The target was 2-C-methyl-D-erythritol 2,4-cyclodiphosphate synthase, from bacteria.

Target sequence: MFDTIGQIEGNIGFGYDIHQLVPTRKLIIGGVEIDYHLGALAHSDGDVLIHALIDAILTGIGSLDIGSHFPDTDKKYAGIDSTILLSEVMTICNDKGYKINNVSITVILEEPKLQDYIPVMKVKLANLLKIKTSDIGIAAKTNEKLGLVGNSKAIIAFVAVSLNKTTD

Starting minibinder sequence: SEREREYQRIKMELANAIEDMDGERIMRIMEENKDNEDLLSIFKEIEDAADHDSPQFKLFDSLRRRFLAQ

A model of the two together, with the target as the first chain:
């Protein structure tokens, strides 16, 4: 039997998101509450990782972006847990005949250190995406004290996904 | 809620101990939380997400089986 090792046979999606950090909000990243005195200002729960992941998936399957699927003007989404949005996106992804292969994530914030949260983020994301923790990479970086992120005014996430069309 | 925070705490502690391959800490976390009604659900969530061929999962699985047998 022969396979196509070494060829890209699917779609690549890329997502980006940024949120302001404010004292009145909880910090939720990758579906996990982070112990910190600042959190993301957003219509939803402000999960910058999941929002960037949603955009990566939606663009990877040639769909509209997160704002088109989940408008800020719709009260239904006010304060919503972003993992619920991701679950809806996974339904759209699967209905179009795609599945996730692997995910590469970079989160940029000055504080707090995310190292101890990364394994549990991977567990949660793997179950939501129907993949394994070994298929998910999460890097946390500072912005070297530069700019809005470097002054703890914002948090950024970048996400790349690879997807394949299922043959079912 | 306090139940959801406790669930996340236990899951985070287990996930970190498993990643570190720290068998003594894995057993301690399981024993300290043996009366928590969500512990089996946490085990299942970790198992469903894991690469079952990984040394991390194999260590966890062997210790979980020992823990559940007592």
């Amino acid at each position: 039997m022969f396979d196509t090792i070494g060829q890209i046979e699917g779609n690549i999606g890329f997502g980006y998101d940024i949120h302001q950090l404010v004292p009145t909000r909880k910090l939720i990243i990758g579906g996990v509450e982070i112990d910190y005195h600042l959190g993301a200002l957003a219509h939803s729960d402000g999960d910058v990782l999941i929002h960037a992941l949603i955009d990566a998936i939606l663009t990877g399957i040639g769909s509209l972006d997160i704002g088109s699927h989940f408008p800020d003007t719709d009260k239904k989404y006010a304060g919503i847990d972003s993992t619920i949005l991701l679950s809806e996106v996974m339904t759209i992804c699967n209905d179009k005949g795609y599945k996730i292969n692997n995910v590469s994530i970079t989160v940029i914030l000055e504080e707090p250190k995310l190292q101890d949260y990364i394994p549990v983020m991977k567990v949660k994301l793997a179950n939501l995406l129907k993949i394994k923790t070994s298929d998910i990479g999460i890097a946390a970086k500072t912005n070297e004290k530069l700019g809005l992120v470097g002054n703890s005014k914002a948090i950024i996430a970048f996400v790349a996904v690879s997807l394949n069309k299922t043959t079912d | 809620s306090e139940r959801e925070r406790e669930y996340q705490r236990i899951k985070m502690e287990l996930a970190n101990a498993i990643e570190d391959m720290d068998g003594e800490r894995i057993m301690r976390i399981m024993e300290e939380n043996k009366d928590n009604e969500d512990l089996l659900s946490i085990f299942k969530e970790i198992e469903d997400a894991a690469d079952h061929d990984s040394p991390q999962f194999k260590l966890f699985d062997s210790l979980r089986r020992r823990f559940l047998a007592q």

Every structure here was predicted, and every outcome was computed from those structures rather than measured.

Round 1 tried A49Y+D51S on the starting binder, and the variant ranked far lower. In the parent, A49 on helix 3 lay against target V123 and shared a backbone-to-backbone hydrogen bond with target T133, while loop residue D51 only grazed target K132 and S134. The variant could not be placed reliably on the target. A tyrosine ring may be too large where the two backbones meet, though its effect was not separated from that of D51S.

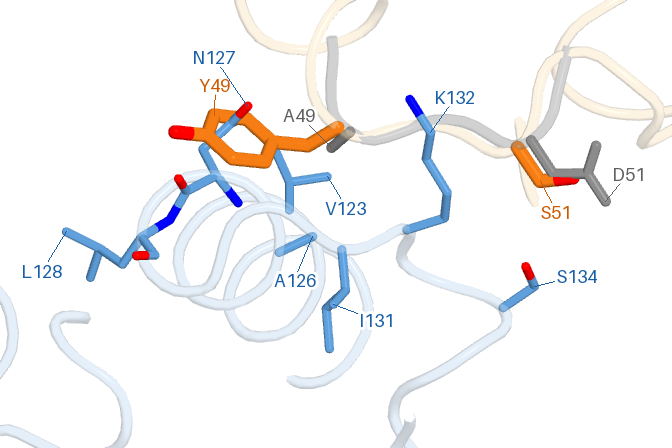
A49Y+D51S overlaid on the parent's pose near target V123, K132 and S134, with old side chains gray, new ones orange and target residues blue. Each close-up shows one of several predicted models, with close polar atoms joined by dashes; only those that persist from model to model count as bonds in the text.

In round 2, Q8R+M12R sent computed binding sharply down. Both positions were on binder helix 1, where Q8 had touched target V32 and hydrogen-bonded to the backbone of target E33, and M12 had covered target Y117 and V120. No dependable binding mode remained. Two long, charged side chains were probably a poor match for these largely nonpolar partners.

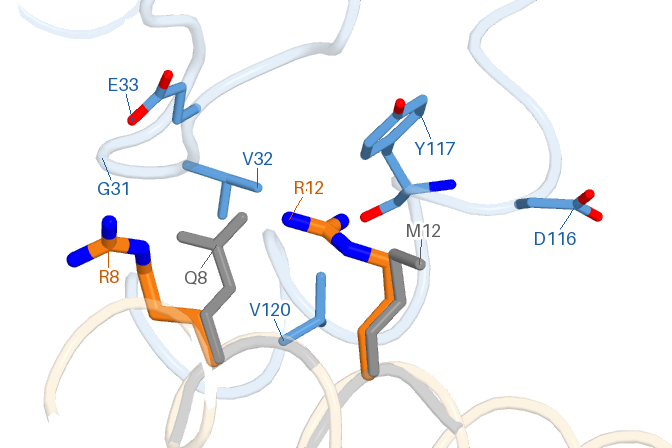
Q8R+M12R on the parent's pose, with target V32, E33, Y117 and V120.

Round 3 introduced E24D+I29V, which came out ahead in the prediction and became the parent. Neither helix 2 position made a lasting target contact before or after. Elsewhere, binder M12 gained contact with target D116. The shorter side chains may have altered how the helices settled, but the contacts did not clearly explain the gain.

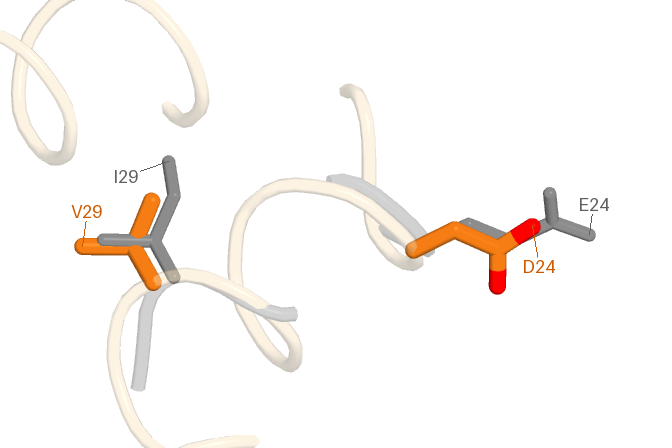
E24D+I29V, with no target residue close enough to be drawn.

With I46L+A50Q in round 4, predicted affinity was much lower. Binder I46 on helix 3 had only brushed target V123, and A50 in the following loop had been at the fringe of target K132 and T133. Such light contacts hardly explained why the variant had no clear placement. Altered packing within the binder or crowding by the glutamine was possible.

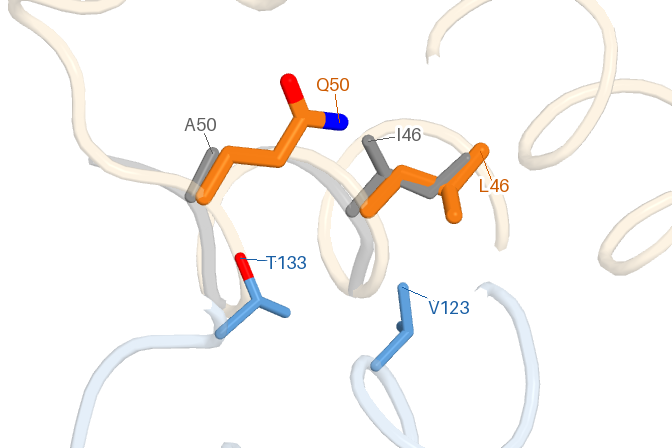
I46L+A50Q on the parent's pose, beside target V123 and T133.

Round 5, K11P+M12T, ranked lower than the parent. Binder K11 had rested on target V120, and M12 on target D116, Y117 and V120; their replacements kept only glancing contact. Binder E45 also lost its packing against target V123, and a new salt bridge from binder E4 to target K26 did not make up the difference. Proline tends to disrupt a helix and threonine has less nonpolar reach than methionine, so either could have contributed.

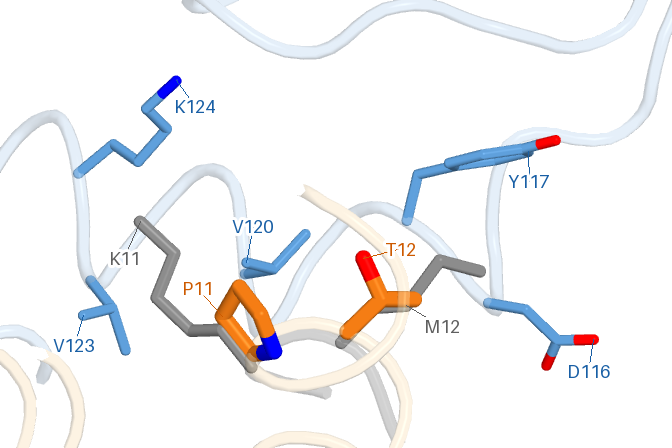
K11P+M12T with target D116, Y117, V120 and V123.

The round 6 pair, N16D+D51S, was expected to hurt binding badly. N16 on binder helix 1 had leaned on target D116 and hydrogen-bonded to its backbone, whereas D51 was peripheral. The variant's position on the target was uncertain. An aspartate side chain lacks asparagine's hydrogen bond donor and would put negative charge beside target D116, a plausible cause that this pair did not isolate.

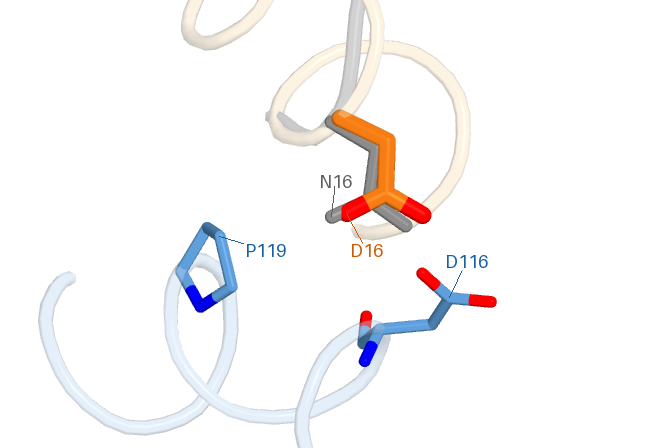
N16D on the parent's pose, next to target D116 and P119.

In round 7, Q8L+E45Q came out far behind in the prediction, with no trustworthy complex. A leucine side chain could not make the hydrogen bond from binder Q8 to the backbone of target E33. E45 on binder helix 3 had packed against target V123 and bonded to target N127 through its own backbone. Glutamine could in principle do both, which cast more suspicion on Q8L without clearing E45Q.

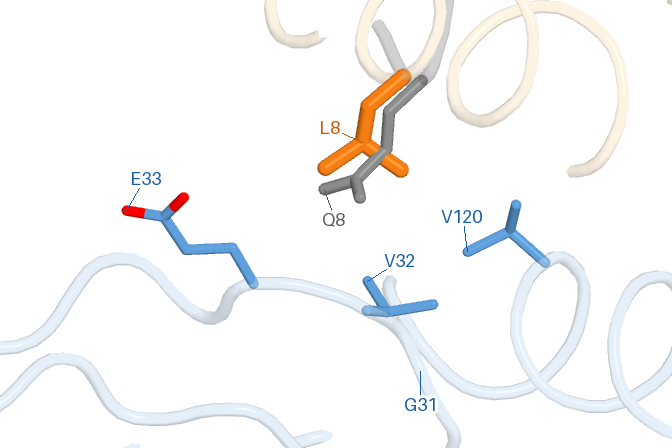
Q8L with target G31, V32, E33 and V120.

Round 8 tested A15V+E19D, and computed binding fell steeply. Both helix 1 residues had sat against target P119, and the variant found no settled position. Branched valine may have crowded a spot suited to alanine, and the shorter aspartate may have fallen short of the proline. Both also favor a helix less than the residues they replaced.

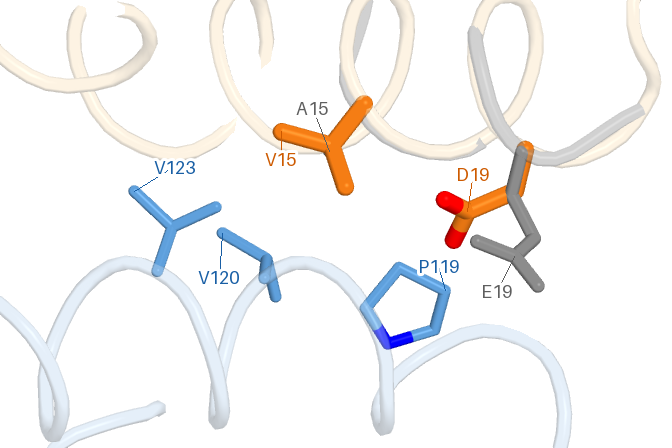
A15V+E19D on the parent's pose, with target P119, V120 and V123.

For K11L+A49I in round 9, predicted affinity was far lower. The parent had K11 against target V120 and A49 against target V123, but the variant's contacts could not be assigned. Leucine seemed chemically reasonable beside a valine. The likelier problem was isoleucine, whose bulk could have pushed the binder backbone away from its hydrogen bond with target T133.

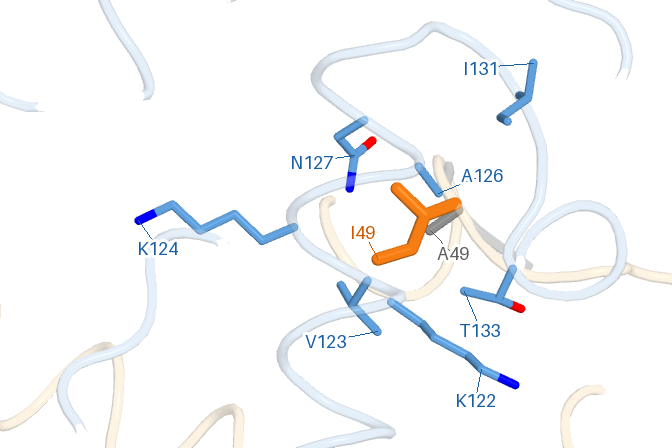
A49I on the parent's pose, among target V123, A126, N127 and T133.

Round 10 paired E45M+A49F and ranked far below the parent. Both helix 3 residues had combined packing on target V123 with a backbone hydrogen bond, to target N127 and T133 respectively. The more hydrophobic pair gave no reliable arrangement, which suggested that a close fit mattered more here than added nonpolar surface.

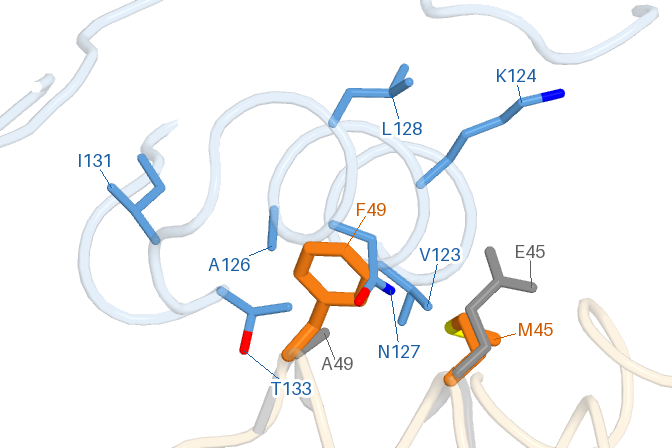
E45M+A49F on the parent's pose, near target V123, N127 and T133.

In round 11, Y7R+M12I raised computed binding, and both mutations were carried forward. Binder position 7 had no persistent target contact with either side chain. I12 kept methionine's packing against target Y117 and V120 but not D116. Binder R5 gained a salt bridge to target E33, and binder A15 settled onto target V120 as K11 eased away from it. A compact hydrophobic residue at position 12 may have seated helix 1 better, although Y7R could have contributed indirectly.

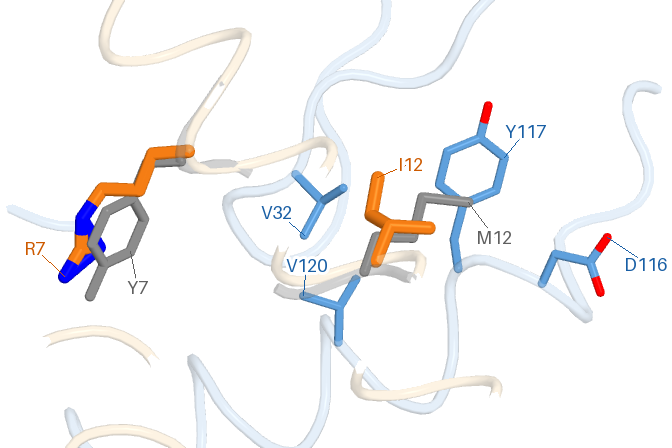
Y7R+M12I with target V32, D116, Y117 and V120.

Round 12 brought K11R+I12W, which ranked much lower than the new parent. Binder K11 had only skimmed target V120, while I12 had fitted against target Y117 and V120. The variant could not be positioned with confidence. Tryptophan is hydrophobic but far larger than isoleucine and may have overfilled the site; the arginine's share was unknown.

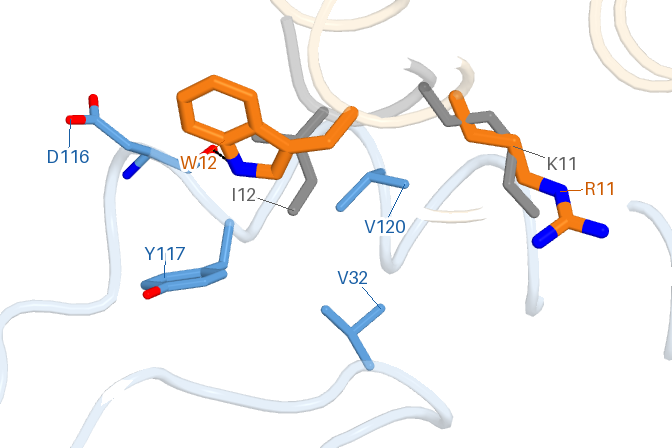
K11R+I12W with target V32, D116, Y117 and V120.

A49D+D51S, in round 13, was expected to hurt severely. The contacts of binder A49 with target V123 and T133 gave way to an unresolved interface. Burying a carboxylate against valine is costly, so charge as well as size may have mattered. The marginal D51 was mutated too, however, and D51S was never tested alone.

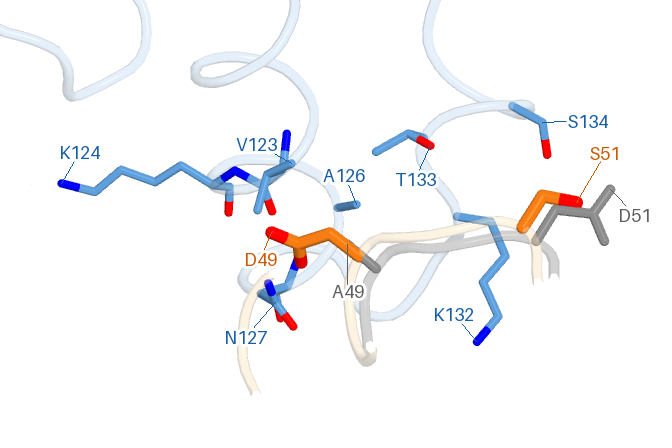
A49D+D51S on the parent's pose, by target V123, K132, T133 and S134.

Round 14 made Q8I+A15S, and predicted affinity dropped a long way. Binder Q8 had packed against target V32 and E33 and bonded to the E33 backbone, while A15 had nestled against target P119 and V120. No convincing complex emerged. Isoleucine removed the hydrogen-bonding amide and serine brought a hydroxyl to a nonpolar patch, so both were plausible mismatches.

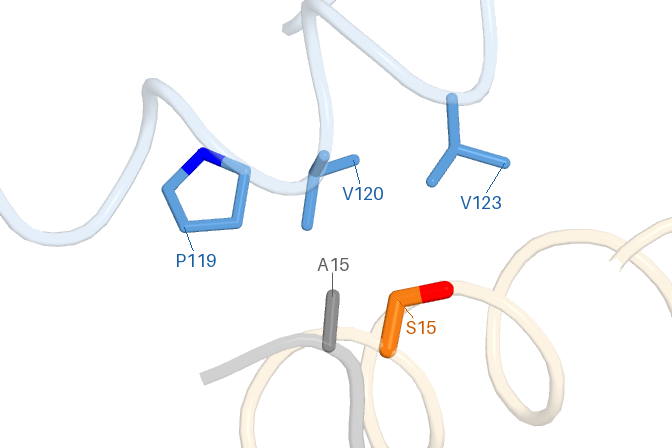
A15S with target P119, V120 and V123.

In round 15, R5K+E45P came out behind in the prediction. Binder R5 had formed a salt bridge with target E33 while lying near the like charge of target K26; K5 held no steady contact, and binder Q8 lost its packing against target V32. P45 retained the backbone hydrogen bond to target N127. The cost could have come from the lost salt bridge, from proline straining helix 3, or from both.

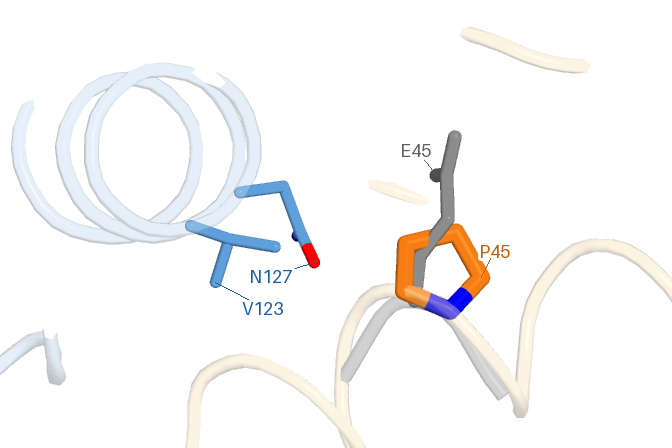
E45P with target V123 and N127.

Round 16 tried E19H+D51Y, and computed binding went far down. Binder E19 had lain along target P119, and D51 had made only faint contact with target K132 and S134. The variant had no well-defined placement. Each mutation exchanged an acid for a bulkier ring, but the contacts did not show which mattered.

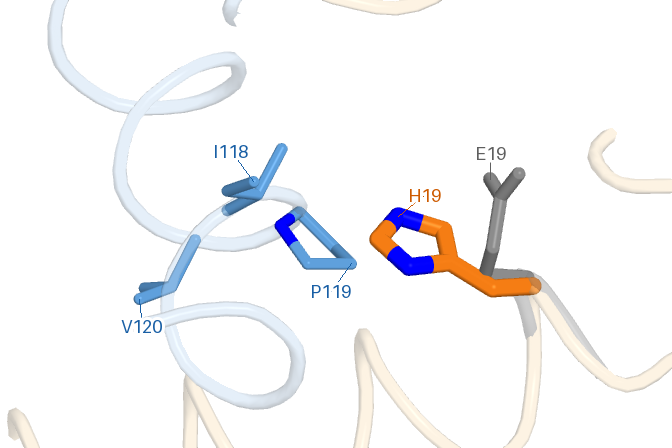
E19H on the parent's pose, near target I118, P119 and V120.

With K11L+N36F in round 17, predicted affinity was much higher, and the variant became the parent. Binder L11 packed against target V120, which lysine had barely reached, while loop position 36 had no regular target contact before or after. Binder E45 gained a salt bridge to target K124, although binder R7 also came near that like charge. Leucine probably suited the valine, and removing the lysine's charge may have favored the new bridge, but an indirect role for N36F remained possible. The result also pointed to A49I as the liability in round 9.

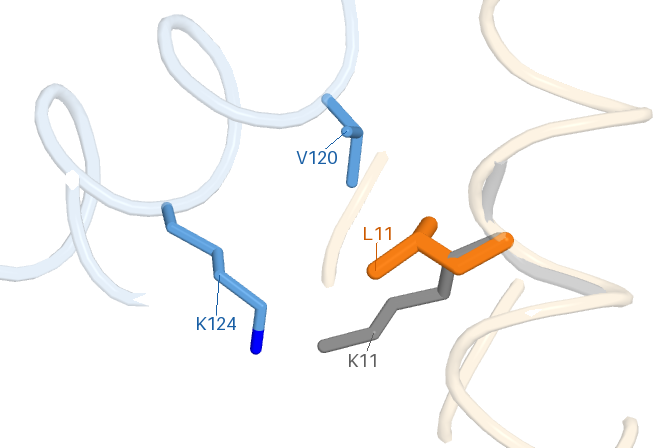
K11L with target V120 and K124.

Round 18, E19Q+A49Y, ranked far lower. Binder E19 had contacted target P119, and A49 had held close to target V123 and T133; the variant gave no interpretable interface. Tyrosine at position 49 had now fared poorly with two different partner mutations, strengthening the inference that the site lacked room for a ring.

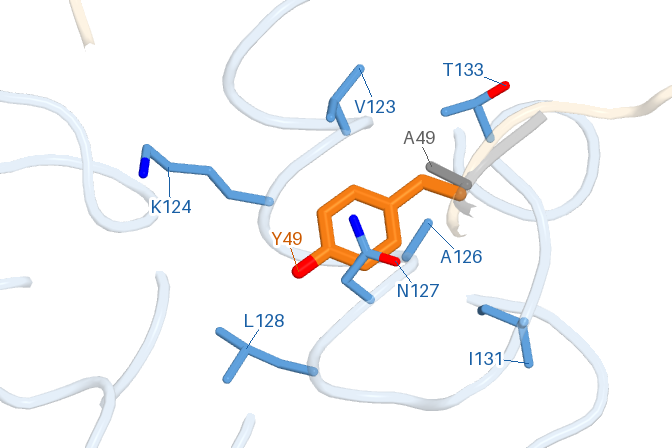
A49Y on the parent's pose, among target V123, A126, N127 and T133.

In round 19, E45Q+A49I fell far behind in the prediction, without a dependable placement. Neutral glutamine could not preserve the salt bridge from binder E45 to target K124, and isoleucine again added bulk where A49 had met target V123 and T133. Either loss of charge or crowding could have been responsible.

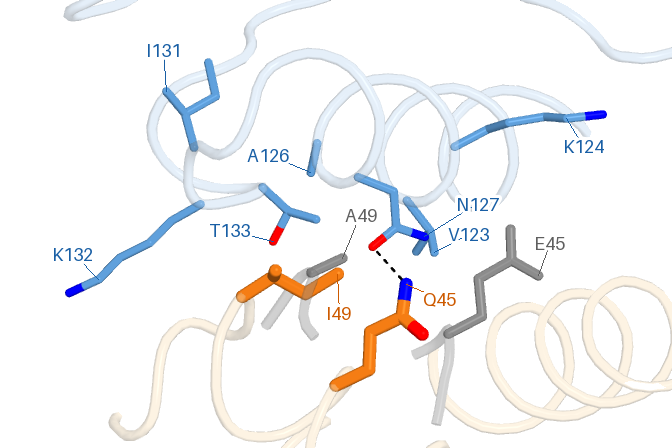
E45Q+A49I on the parent's pose, with target V123, K124, N127 and T133.

The best design overall was the round 17 variant, carrying Y7R+K11L+M12I+E24D+I29V+N36F. It ranked far higher than the start, and its interface was predicted with confidence.

Final minibinder sequence: SERERERQRILIELANAIEDMDGDRIMRVMEENKDFEDLLSIFKEIEDAADHDSPQFKLFDSLRRRFLAQ

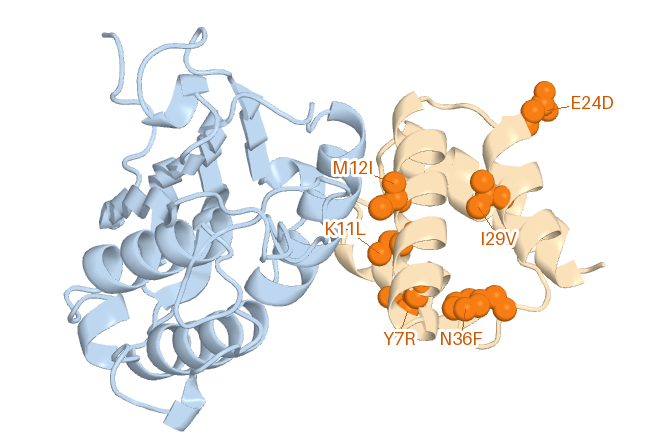
The whole final complex, with the target pale blue, the binder pale orange and the side chains that differ from the start as orange spheres.

The predictions favored a binder whose helix 1 covered target Y117, P119 and V120 with modestly sized nonpolar side chains: leucine at 11, isoleucine at 12 and alanine at 15. Polar binder residues bordered that patch, with the amides of Q8 and N16 bonding to the backbones of target E33 and D116, R5 pairing with target E33, and E19 reaching target P119. On helix 3, they favored glutamate at 45 opposite target K124 and alanine at 49 against target V123, with the backbones of binder E45, D48 and A49 close enough to bond to target N127, K132 and T133.

Because mutations came in pairs, the cautions were inferences. The predictions disfavored bulk or charge at binder position 49 most consistently. They also went against variants with a charged, small polar or very large residue at 12, a replacement for alanine at 15 or glutamate at 19, loss of the amide at 8 or 16, or proline in either contacting helix.